# Changing a nanobody against the DUF448 domain protein of *Brevibacterium paucivorans*

Q: What stands out on this target's surface?

A: A tryptophan, the widest side chain a protein has, lies within reach of a binder, with a phenylalanine and a proline nearby. The target is a DUF448 domain-containing protein from *Brevibacterium paucivorans*, and the binder is a nanobody, a single antibody domain that makes contact mainly through three loops, CDR1, CDR2 and CDR3. All the structures and binding effects described here come from computation, not from experiment.

Target sequence: MCVGCRKVEPTSKLSRFVSVQGSLTADTQRTLPGRGMWIHPTQACWKTARKKNAFARALRVRNLEVPDLPITESS

Starting nanobody sequence: QVQLQESGGGLVQAGGSLRLSCAVSGISASRVPMYWYRQAPGKQRELVAIIFGDFLREYADSAKGRFTISRDNTKNTVYLQMDNLKPEDTAVYYCNARFGYRNYWGQGTQVTVSS

The two are predicted to dock like this:
């Protein structure tokens, strides 16, 4: 299930992320151990998951370092 | 040990193009967020672009449509292609990685755009 839109999908349509040393980490080769989270490789699902703080919850971690976003004029 | 080394800066006329490179060692650039920042004289450092994983690429408004972040996983190297350069793009450009609650910075590469 995509953590952004919560739609159930085959893993072939989703990207896997894990927590490594407390940091959100892209598992691009699907080789990293541990609990993973799955998300559509789209800006829309990424923004939704970030807004809902879904990453740490899905990975069942207390704290998670996530990427910054660039500053936009339409703040 | 994590090291970042920028290259590709220089002097270019307005409207020109440059490609910056950031050679990464000690971590996998494909697994962690990689950033380009810039800092003009007398100004605060600003985030220009981010690449994370296979799909996430985001840009500051000042860079959208002109700059492209990319990565070559076989070389563990991140790039910033800068097109249609303007004098206001003049700055030291820094490559940055964040992992394990630590920041890793390169030494920066100077980009100067003449009118």
């Amino acid at each position: 299930m995509c953590v952004g839109c919560r739609k159930v999908e085959p893993t072939s349509k989703l990207s896997r992320f894990v927590s490594v040393q407390g940091s959100l980490t892209a598992d691009t080769q699907r080789t990293l151990p541990g609990r993973g989270m799955w998300i559509h490789p789209t800006q829309a699902c990424w923004k939704t998951a970030r807004k809902k703080n879904a990453f740490a919850r899905a990975l069942r971690v207390r704290n998670l370092e996530v990427p910054d976003l660039p500053i936009t004029e339409s703040s | 040990q994590v090291q970042l080394q920028e290259s590709g800066g220089g002097l270019v006329q307005a409207g020109g193009s440059l490609r910056l490179s950031c050679a990464v060692s000690g971590i996998s650039a494909s697994r962690v967020p990689m950033y380009w920042y810039r800092q003009a004289p007398g100004k605060q450092r600003e985030l220009v672009a981010i690449i994370f994983g296979d799909f996430l690429r985001e840009y500051a408004d000042s860079a959208k449509g002109r700059f492209t972040i990319s990565r070559d996983n076989t070389k563990n190297t991140v790039y910033l292609q800068m097109d249609n350069l303007k004098p206001e793009d003049t700055a030291v450009y820094y490559c940055n990685a964040r992992f394990g609650y630590r920041n890793y910075w390169g030494q920066g590469t100077q980009v100067t755009v003449s009118s």

Residues are counted sequentially along each chain, not by an antibody scheme. The tryptophan is the target's Trp46. In the starting model, the binder's Phe52 and Phe55, both in CDR2, rest against it and Phe17. CDR1 runs beside the target strand around Ala26, CDR3 meets the stretch from Val20 to Ser23 as well as Glu65, and the target's loop from Pro67 to Ile71 borders CDR2.

## Ile50→Leu/Phe52→Tyr/Phe55→Tyr

Q: What happens when three CDR2 residues change together? Ile50 touches the target's Pro70, Phe52 spans Phe17, Leu24, Thr25, Ala26, Trp46 and Pro67, and Phe55 lies among Ser15, Phe17, Pro41, Thr42 and Trp46.

A: Computed binding goes down sharply, and the starting design remains the working design. The prediction no longer settles on a trustworthy interface, so there are no new contacts to read. Two of the changes add a hydroxyl to a greasy contact, which may cost something, but the three cannot be separated here.

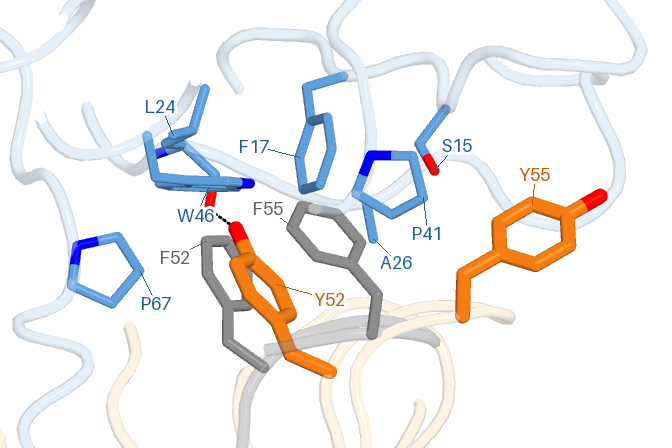
Phe52→Tyr and Phe55→Tyr near the target's Phe17, Trp46 and Pro67, with old side chains gray, new ones orange and target residues blue. These views use one predicted model apiece and draw its polar contacts as dashes; the text counts only contacts that most of the models share.

## Phe52→Tyr

Q: What does Phe52→Tyr do by itself, at the residue that bridges Phe17, Trp46, Pro67 and the strand from Leu24 to Ala26?

A: Computed binding is essentially unchanged, so the working design stays as it was. Tyr52 keeps Phe17, Trp46 and Pro67, and its side chain hydrogen-bonds to the backbone of Leu24, while the contacts with Thr25 and Ala26 go. A likely reading is that the new polar bond offsets the lost contact. The large drop in the previous design therefore needs Ile50→Leu, Phe55→Tyr or the combination.

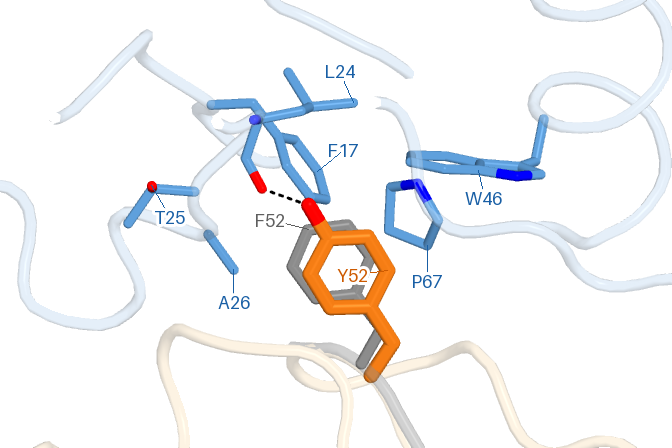
Phe52→Tyr beside the target's Phe17, Leu24, Trp46 and Pro67.

## Phe52→Ser

Q: Can a small polar residue stand in for Phe52 against the same ring-lined surface?

A: Phe52→Ser is predicted to destabilize the complex strongly, and the working design is kept. No dependable placement of the binder emerges. Serine has no ring and little surface to offer Trp46 and Phe17, which probably explains the loss.

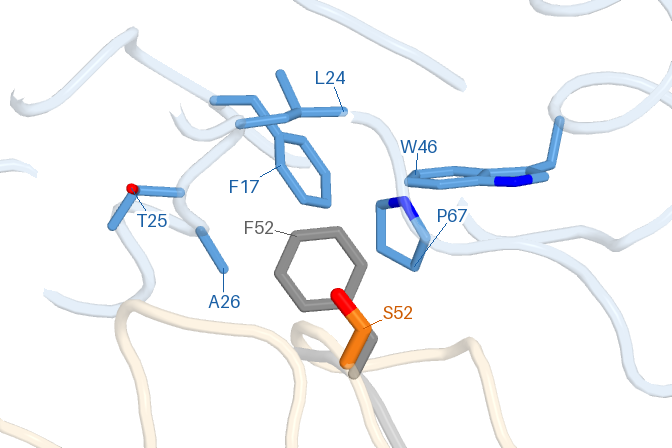
Phe52→Ser facing the target's Phe17, Leu24, Trp46 and Pro67.

## Phe52→Val/Arg98→Asn/Phe99→Ala

Q: What if CDR2 and CDR3 are trimmed at once? Phe52 covers the Trp46 area, Arg98 forms a salt bridge with the target's Asp68, and Phe99 lies against Val20, Gln21 and Ser23.

A: There is a large fall in computed binding, and the working design does not change. The predicted interface is too uncertain to interpret. Together the changes remove two aromatic rings and one positive charge, a plausible cause as a group, though no single change can be blamed.

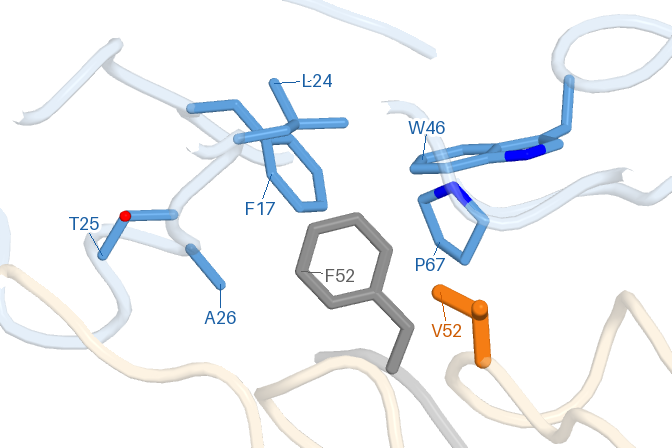
Phe52→Val in the area of the target's Phe17, Leu24, Trp46 and Pro67.

## Pro33→Val

Q: Pro33, in CDR1, touches the target's Pro67. Does valine serve there?

A: Computed binding goes up, and Val33 enters the working design. The listed contact is the same as before, Val33 against Pro67, so the contacts don't explain the gain. All that can be said is that a small greasy side chain still suits a proline neighbor.

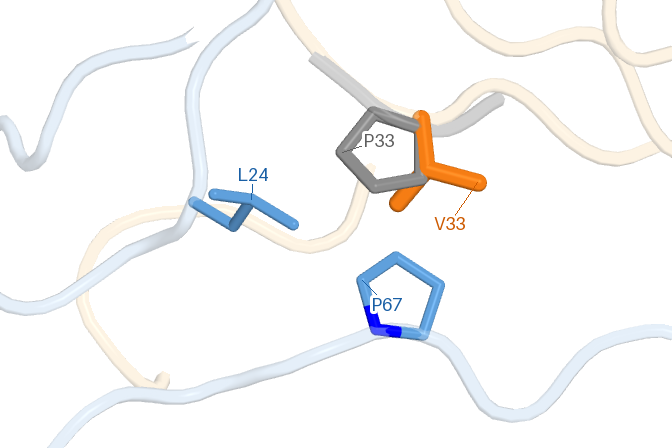
Pro33→Val next to the target's Leu24 and Pro67.

## Tyr101→Lys

Q: Tyr101, in CDR3, touches Gly22 and Glu65, hydrogen-bonds through its side chain to the backbone of Gly22, and bonds through its own backbone to Glu65. What does lysine do in its place?

A: The change is predicted to destabilize the complex, and the working design with Val33 carries on. Lys101 holds no lasting contact with the target. Nearby, Arg98 loses its salt bridge with Glu65 and Phe99 loses Gln21. Lysine lacks the tyrosine's ring, and its positive charge evidently doesn't make up for that, even near an acidic residue.

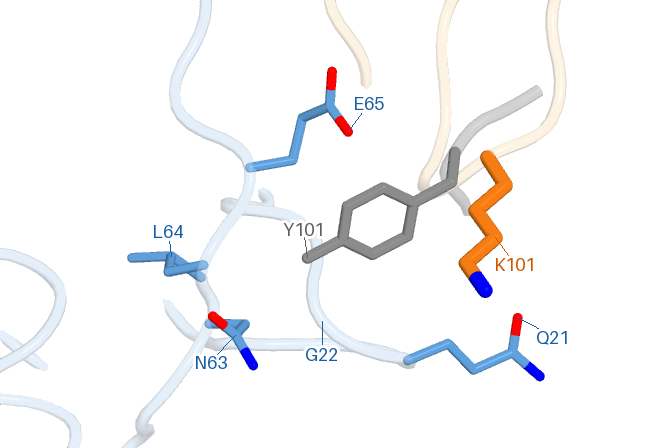
Tyr101→Lys near the target's Gln21, Gly22 and Glu65.

## Ile50→Val/Gly53→Asn/Phe55→Ile

Q: How does CDR2 take another triple change? Ile50 now touches Leu69, Gly53 only grazes Ala26 and Thr28, and Phe55 sits among Ser15, Phe17, Pro41, Thr42 and Trp46.

A: Computed binding drops heavily, and the working design is retained. Once more there is no reliable interface to inspect. Losing the aromatic ring at position 55 could weaken the hold on Phe17 and Trp46, but the other two changes may contribute as much.

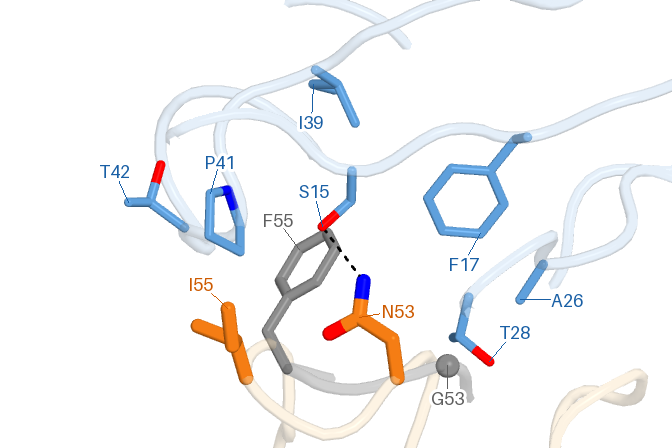
Phe55→Ile and Gly53→Asn around the target's Phe17, Ala26, Thr28 and Pro41.

## Arg31→Lys

Q: Arg31, in CDR1, lies against Thr25 and Leu32 and pairs backbone to backbone with Ala26. Is lysine, with the same charge, an equal substitute?

A: It is not, by this prediction: computed binding goes down, and Arg31 stays in the working design. Lys31 keeps the backbone pairing and touches Ala26 and Leu32, but not Thr25. Elsewhere, Tyr101 loses its side-chain bond to Gly22. These shifts are modest and don't clearly account for the drop.

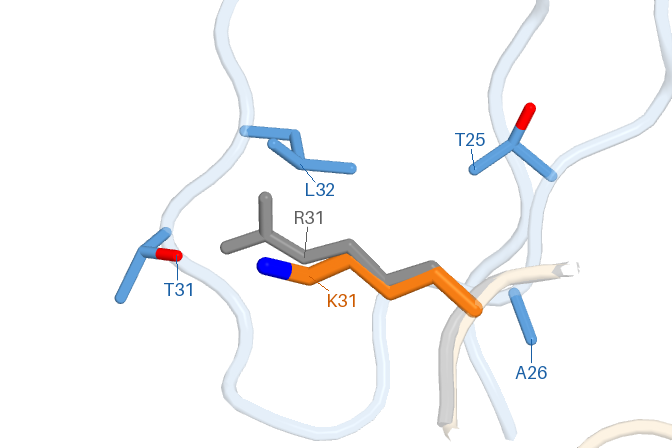
Arg31→Lys beside the target's Thr25, Ala26 and Leu32.

## Glu58→Asp

Q: Glu58, at the end of CDR2, hydrogen-bonds to Gln43 and touches Pro70. What follows from shortening it while keeping the acid?

A: The change is predicted to stabilize the complex, and Asp58 joins Val33 in the working design. Asp58 touches Pro70 and Ile71, and its side chain hydrogen-bonds to the backbone of Ile71 in place of the bond to Gln43. The shorter acid may simply fit this loop better.

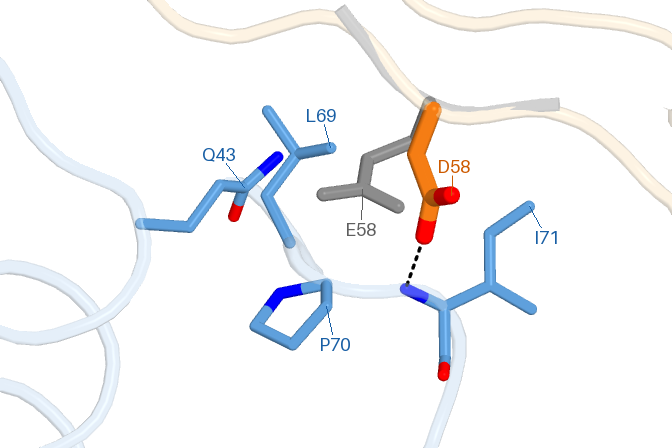
Glu58→Asp by the target's Gln43, Pro70 and Ile71.

## Arg31→Glu

Q: What if the charge at position 31 is reversed? In the current model Arg31 hydrogen-bonds to Thr31 of the target, touches Leu32 and pairs with the backbone of Ala26.

A: Computed binding barely moves, and the working design stays put. Glu31 keeps the backbone pairing and touches Ala26 and Leu32, yet it loses the Thr31 bond and comes near Asp27, which has the same negative charge. That would be expected to hurt, so the contacts leave the neutral result unexplained. Charge alone does not seem to decide this position.

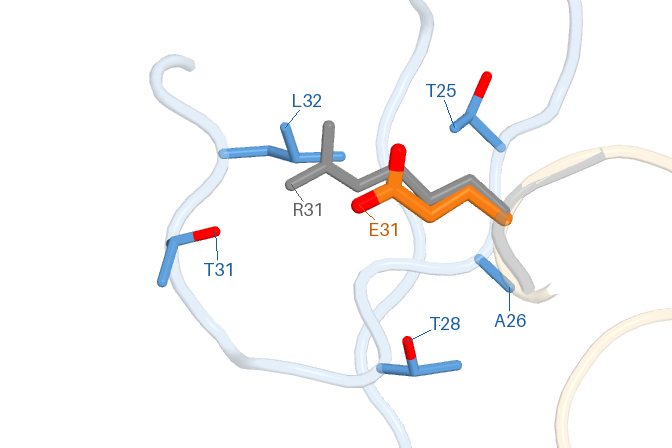
Arg31→Glu near the target's Thr25, Ala26, Thr31 and Leu32.

## Phe52→Tyr, with Val33 and Asp58 present

Q: Does Phe52→Tyr behave as before now that the working design has changed? Phe52 here touches Phe17, Leu24, Thr25, Trp46, Pro67 and Leu69.

A: This time computed binding falls steeply, and Phe52 is kept. No convincing interface comes out of the prediction, so nothing in the contacts explains why a change that was neutral earlier is now so costly. The result for this change depends on its surroundings and deserves caution.

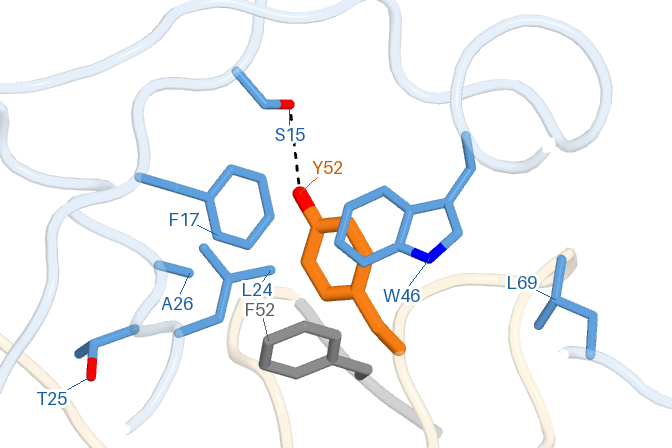
Phe52→Tyr by the target's Phe17, Leu24, Trp46 and Leu69 in the updated working design.

## Val33→Phe/Phe99→Arg/Gly100→Asn

Q: What do larger or more polar residues do in CDR1 and CDR3? Val33 touches Pro67, Phe99 lies against Val20, Gln21 and Ser23, and the backbone of Gly100 bonds to Ser23.

A: The trio is predicted to destabilize the complex badly, and the working design is unchanged. The binder's position can't be read with confidence. Swapping the greasy Phe99 for a charged arginine is one possible cause, but the changes were made together and share the blame.

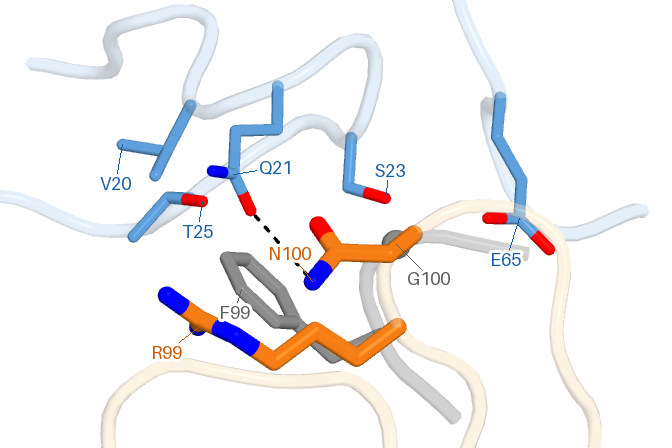
Phe99→Arg and Gly100→Asn near the target's Val20, Gln21 and Ser23.

## Asp58→Met

Q: Asp58 touches Pro70 and Ile71 and hydrogen-bonds to the backbone of Ile71. Would a greasy side chain do as well?

A: Computed binding goes down by a large margin, so Asp58 remains. Met58 still touches Pro70 and Ile71, but the hydrogen bond is gone. Methionine has no acid group to replace it, which is the likeliest reason for the loss. Small rearrangements around Arg31 and Leu47 may add to it.

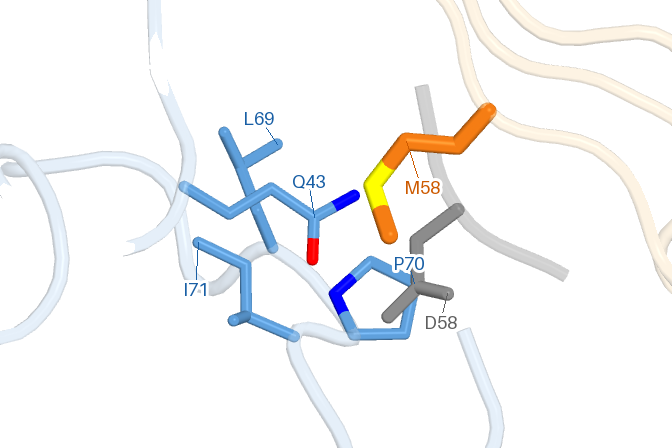
Asp58→Met facing the target's Gln43, Pro70 and Ile71.

## Arg98→Glu

Q: Arg98, in CDR3, forms a salt bridge with the target's Glu65. What if its charge is flipped?

A: A severe loss of computed binding follows, and Arg98 stays. Glu98 now sits near Glu65, negative beside negative, where opposite charges had met. Repulsion in place of attraction is the probable cause.

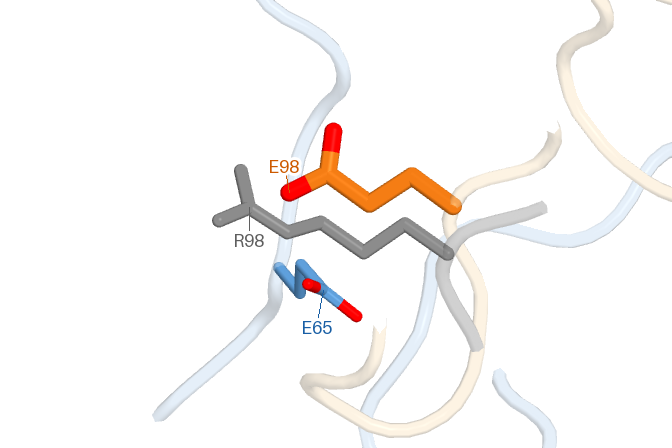
Arg98→Glu beside the target's Glu65.

## Phe52→Tyr/Arg57→Ile/Gly100→Ser

Q: Can Phe52→Tyr work in company? Phe52 covers the Trp46 area, Arg57 bonds to Gln43 through its backbone, and Gly100 bonds to Ser23 the same way.

A: Computed binding goes up, and all three changes enter the working design beside Val33 and Asp58. Tyr52 touches Phe17, Trp46 and Pro67 and bonds to the backbone of Leu24. Ile57 keeps the backbone bond to Gln43. Ser100 adds a side-chain bond to the backbone of Gln21, and its own backbone reaches Ser23 and Glu65. The added polar bonds may help, but the gain belongs to the set.

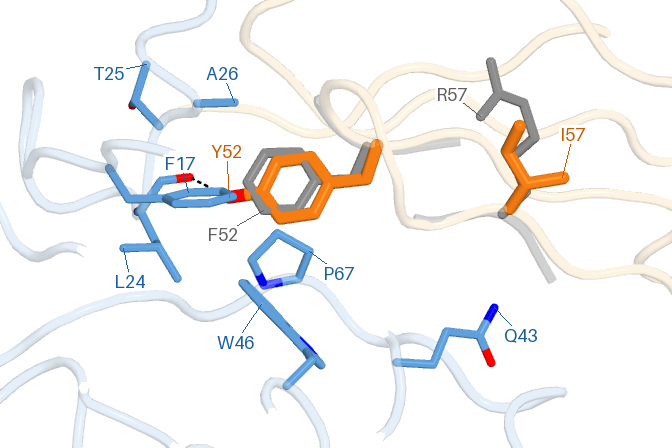
Phe52→Tyr and Arg57→Ile near the target's Phe17, Leu24, Gln43 and Trp46.

## Arg31→Asn

Q: Arg31 now touches Thr25, Ala26 and Leu32, bonds to Thr31 and pairs with the backbone of Ala26. Is a short polar residue enough?

A: Computed binding goes down, and Arg31 is kept. Asn31 holds Thr25 and the backbone pairing and adds a side-chain bond to the backbone of Ala26, but it loses Leu32 and Thr31. Its shorter reach may be part of the cost. Asp58 also loses a bond to Thr72, and Ser100 one to Glu65.

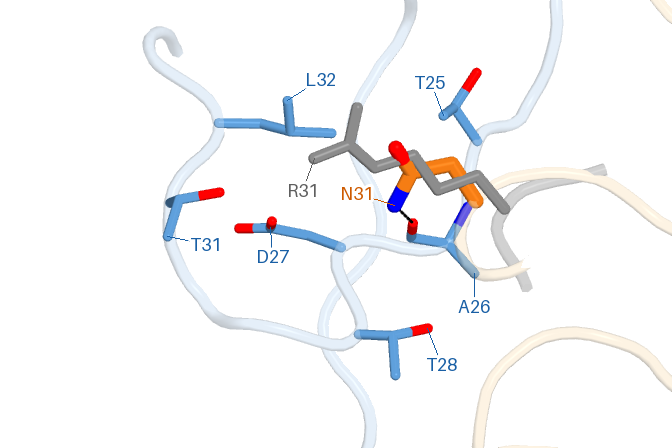
Arg31→Asn near the target's Thr25, Ala26, Thr31 and Leu32.

## Tyr101→Asn

Q: Tyr101 still touches Gly22 and Glu65 and bonds to both. What remains with asparagine?

A: The change is predicted to destabilize the complex, and Tyr101 stays. Only the backbone bond to Glu65 survives; the side-chain contacts with Gly22 and Glu65 vanish. As with lysine, the missing aromatic ring is the likely cause.

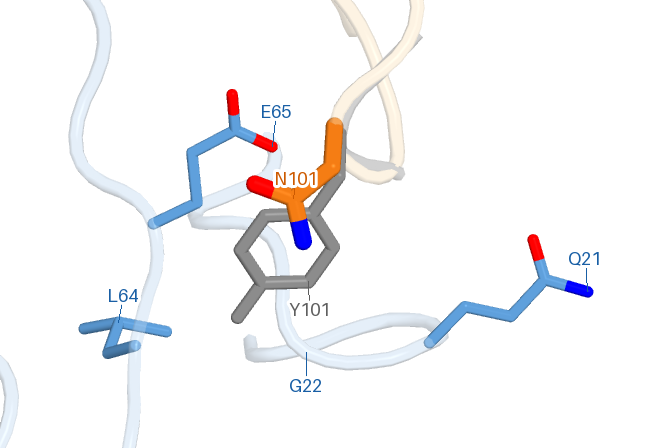
Tyr101→Asn by the target's Gln21, Gly22 and Glu65.

## Arg31→Val/Ile50→Val/Asp58→Val

Q: What if three positions all become valine? Arg31 bonds to Thr31 and touches Leu32, Ile50 touches Leu69 and Ile71, and Asp58 bonds to Thr72 through both its side chain and backbone partners on that residue.

A: Computed binding goes down, and the working design holds. Val31 keeps Thr25, Ala26 and the backbone pairing, while Val50 and Val58 both move to Pro70. The side-chain hydrogen bonds at 31 and 58 are lost, as valine can't form them. That plausibly matters, though the trio can't be divided.

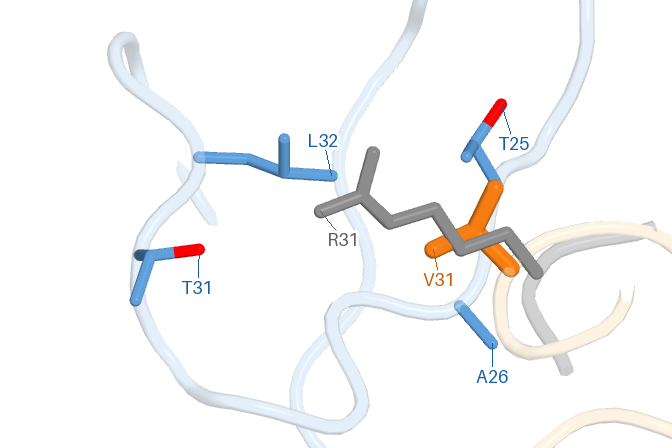
Arg31→Val beside the target's Thr25, Ala26, Thr31 and Leu32.

## Tyr35→Gly

Q: Tyr35, in CDR1, hydrogen-bonds through its side chain to the backbone of Asp68. What if that side chain is removed?

A: Computed binding collapses, and Tyr35 remains. Gly35 makes no stable contact with the target, and side-chain bonds from Asp58 to Thr72 and from Ser100 to Gln21 disappear too. Glycine has no side chain to replace the tyrosine's bond, which probably accounts for at least part of the damage.

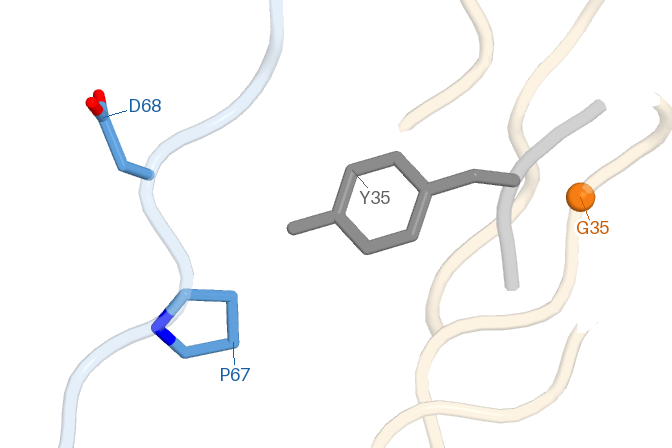
Tyr35→Gly near the target's Pro67 and Asp68.

## The overall best design

Q: Which design comes out ahead?

A: The one with Pro33→Val, Phe52→Tyr, Arg57→Ile, Glu58→Asp and Gly100→Ser. Its computed binding is far better than the starting design's, and its predicted interface is confident. Whether it binds in reality is unknown.

Final nanobody sequence: QVQLQESGGGLVQAGGSLRLSCAVSGISASRVVMYWYRQAPGKQRELVAIIYGDFLIDYADSAKGRFTISRDNTKNTVYLQMDNLKPEDTAVYYCNARFSYRNYWGQGTQVTVSS

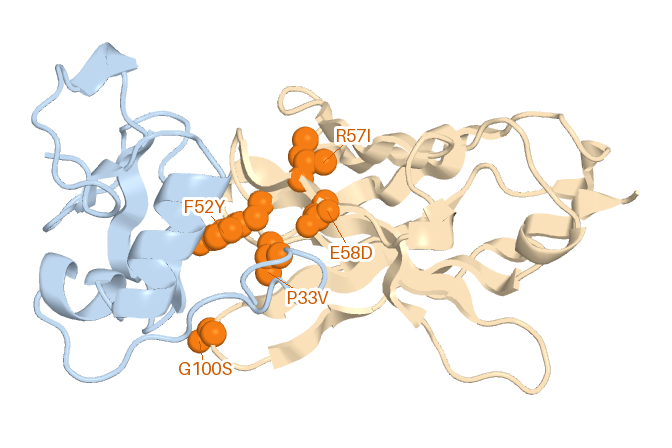
The whole final complex, target pale blue and binder pale orange, with the side chains that differ from the start shown as orange spheres.

## What this target wants from a binder

Q: Which positions carry the interface, and what does each need?

A: The predictions favor an aromatic residue at binder position 52, against Phe17, Trp46 and Pro67. Serine fares badly there, and tyrosine ranges from costly to acceptable depending on its companions. Phe55 looks worth keeping beside Trp46, though it was only ever changed in groups.

Around Gly22 and Glu65, they favor tyrosine at 101, since lysine and asparagine both lose ground, and a positive charge at 98; a negative one there is best avoided. Phe99 was changed only in groups that failed, so its importance is likely but unproven. Ser100 belongs to a successful set without separate proof.

Along the loop from Pro67 to Thr72, they favor Tyr35, a small greasy residue at 33, and a short acid at 58 that can hydrogen-bond; methionine at 58 gives that up. At 31, arginine is the safest choice: lysine and asparagine do worse and glutamate about as well, so no simple charge rule fits.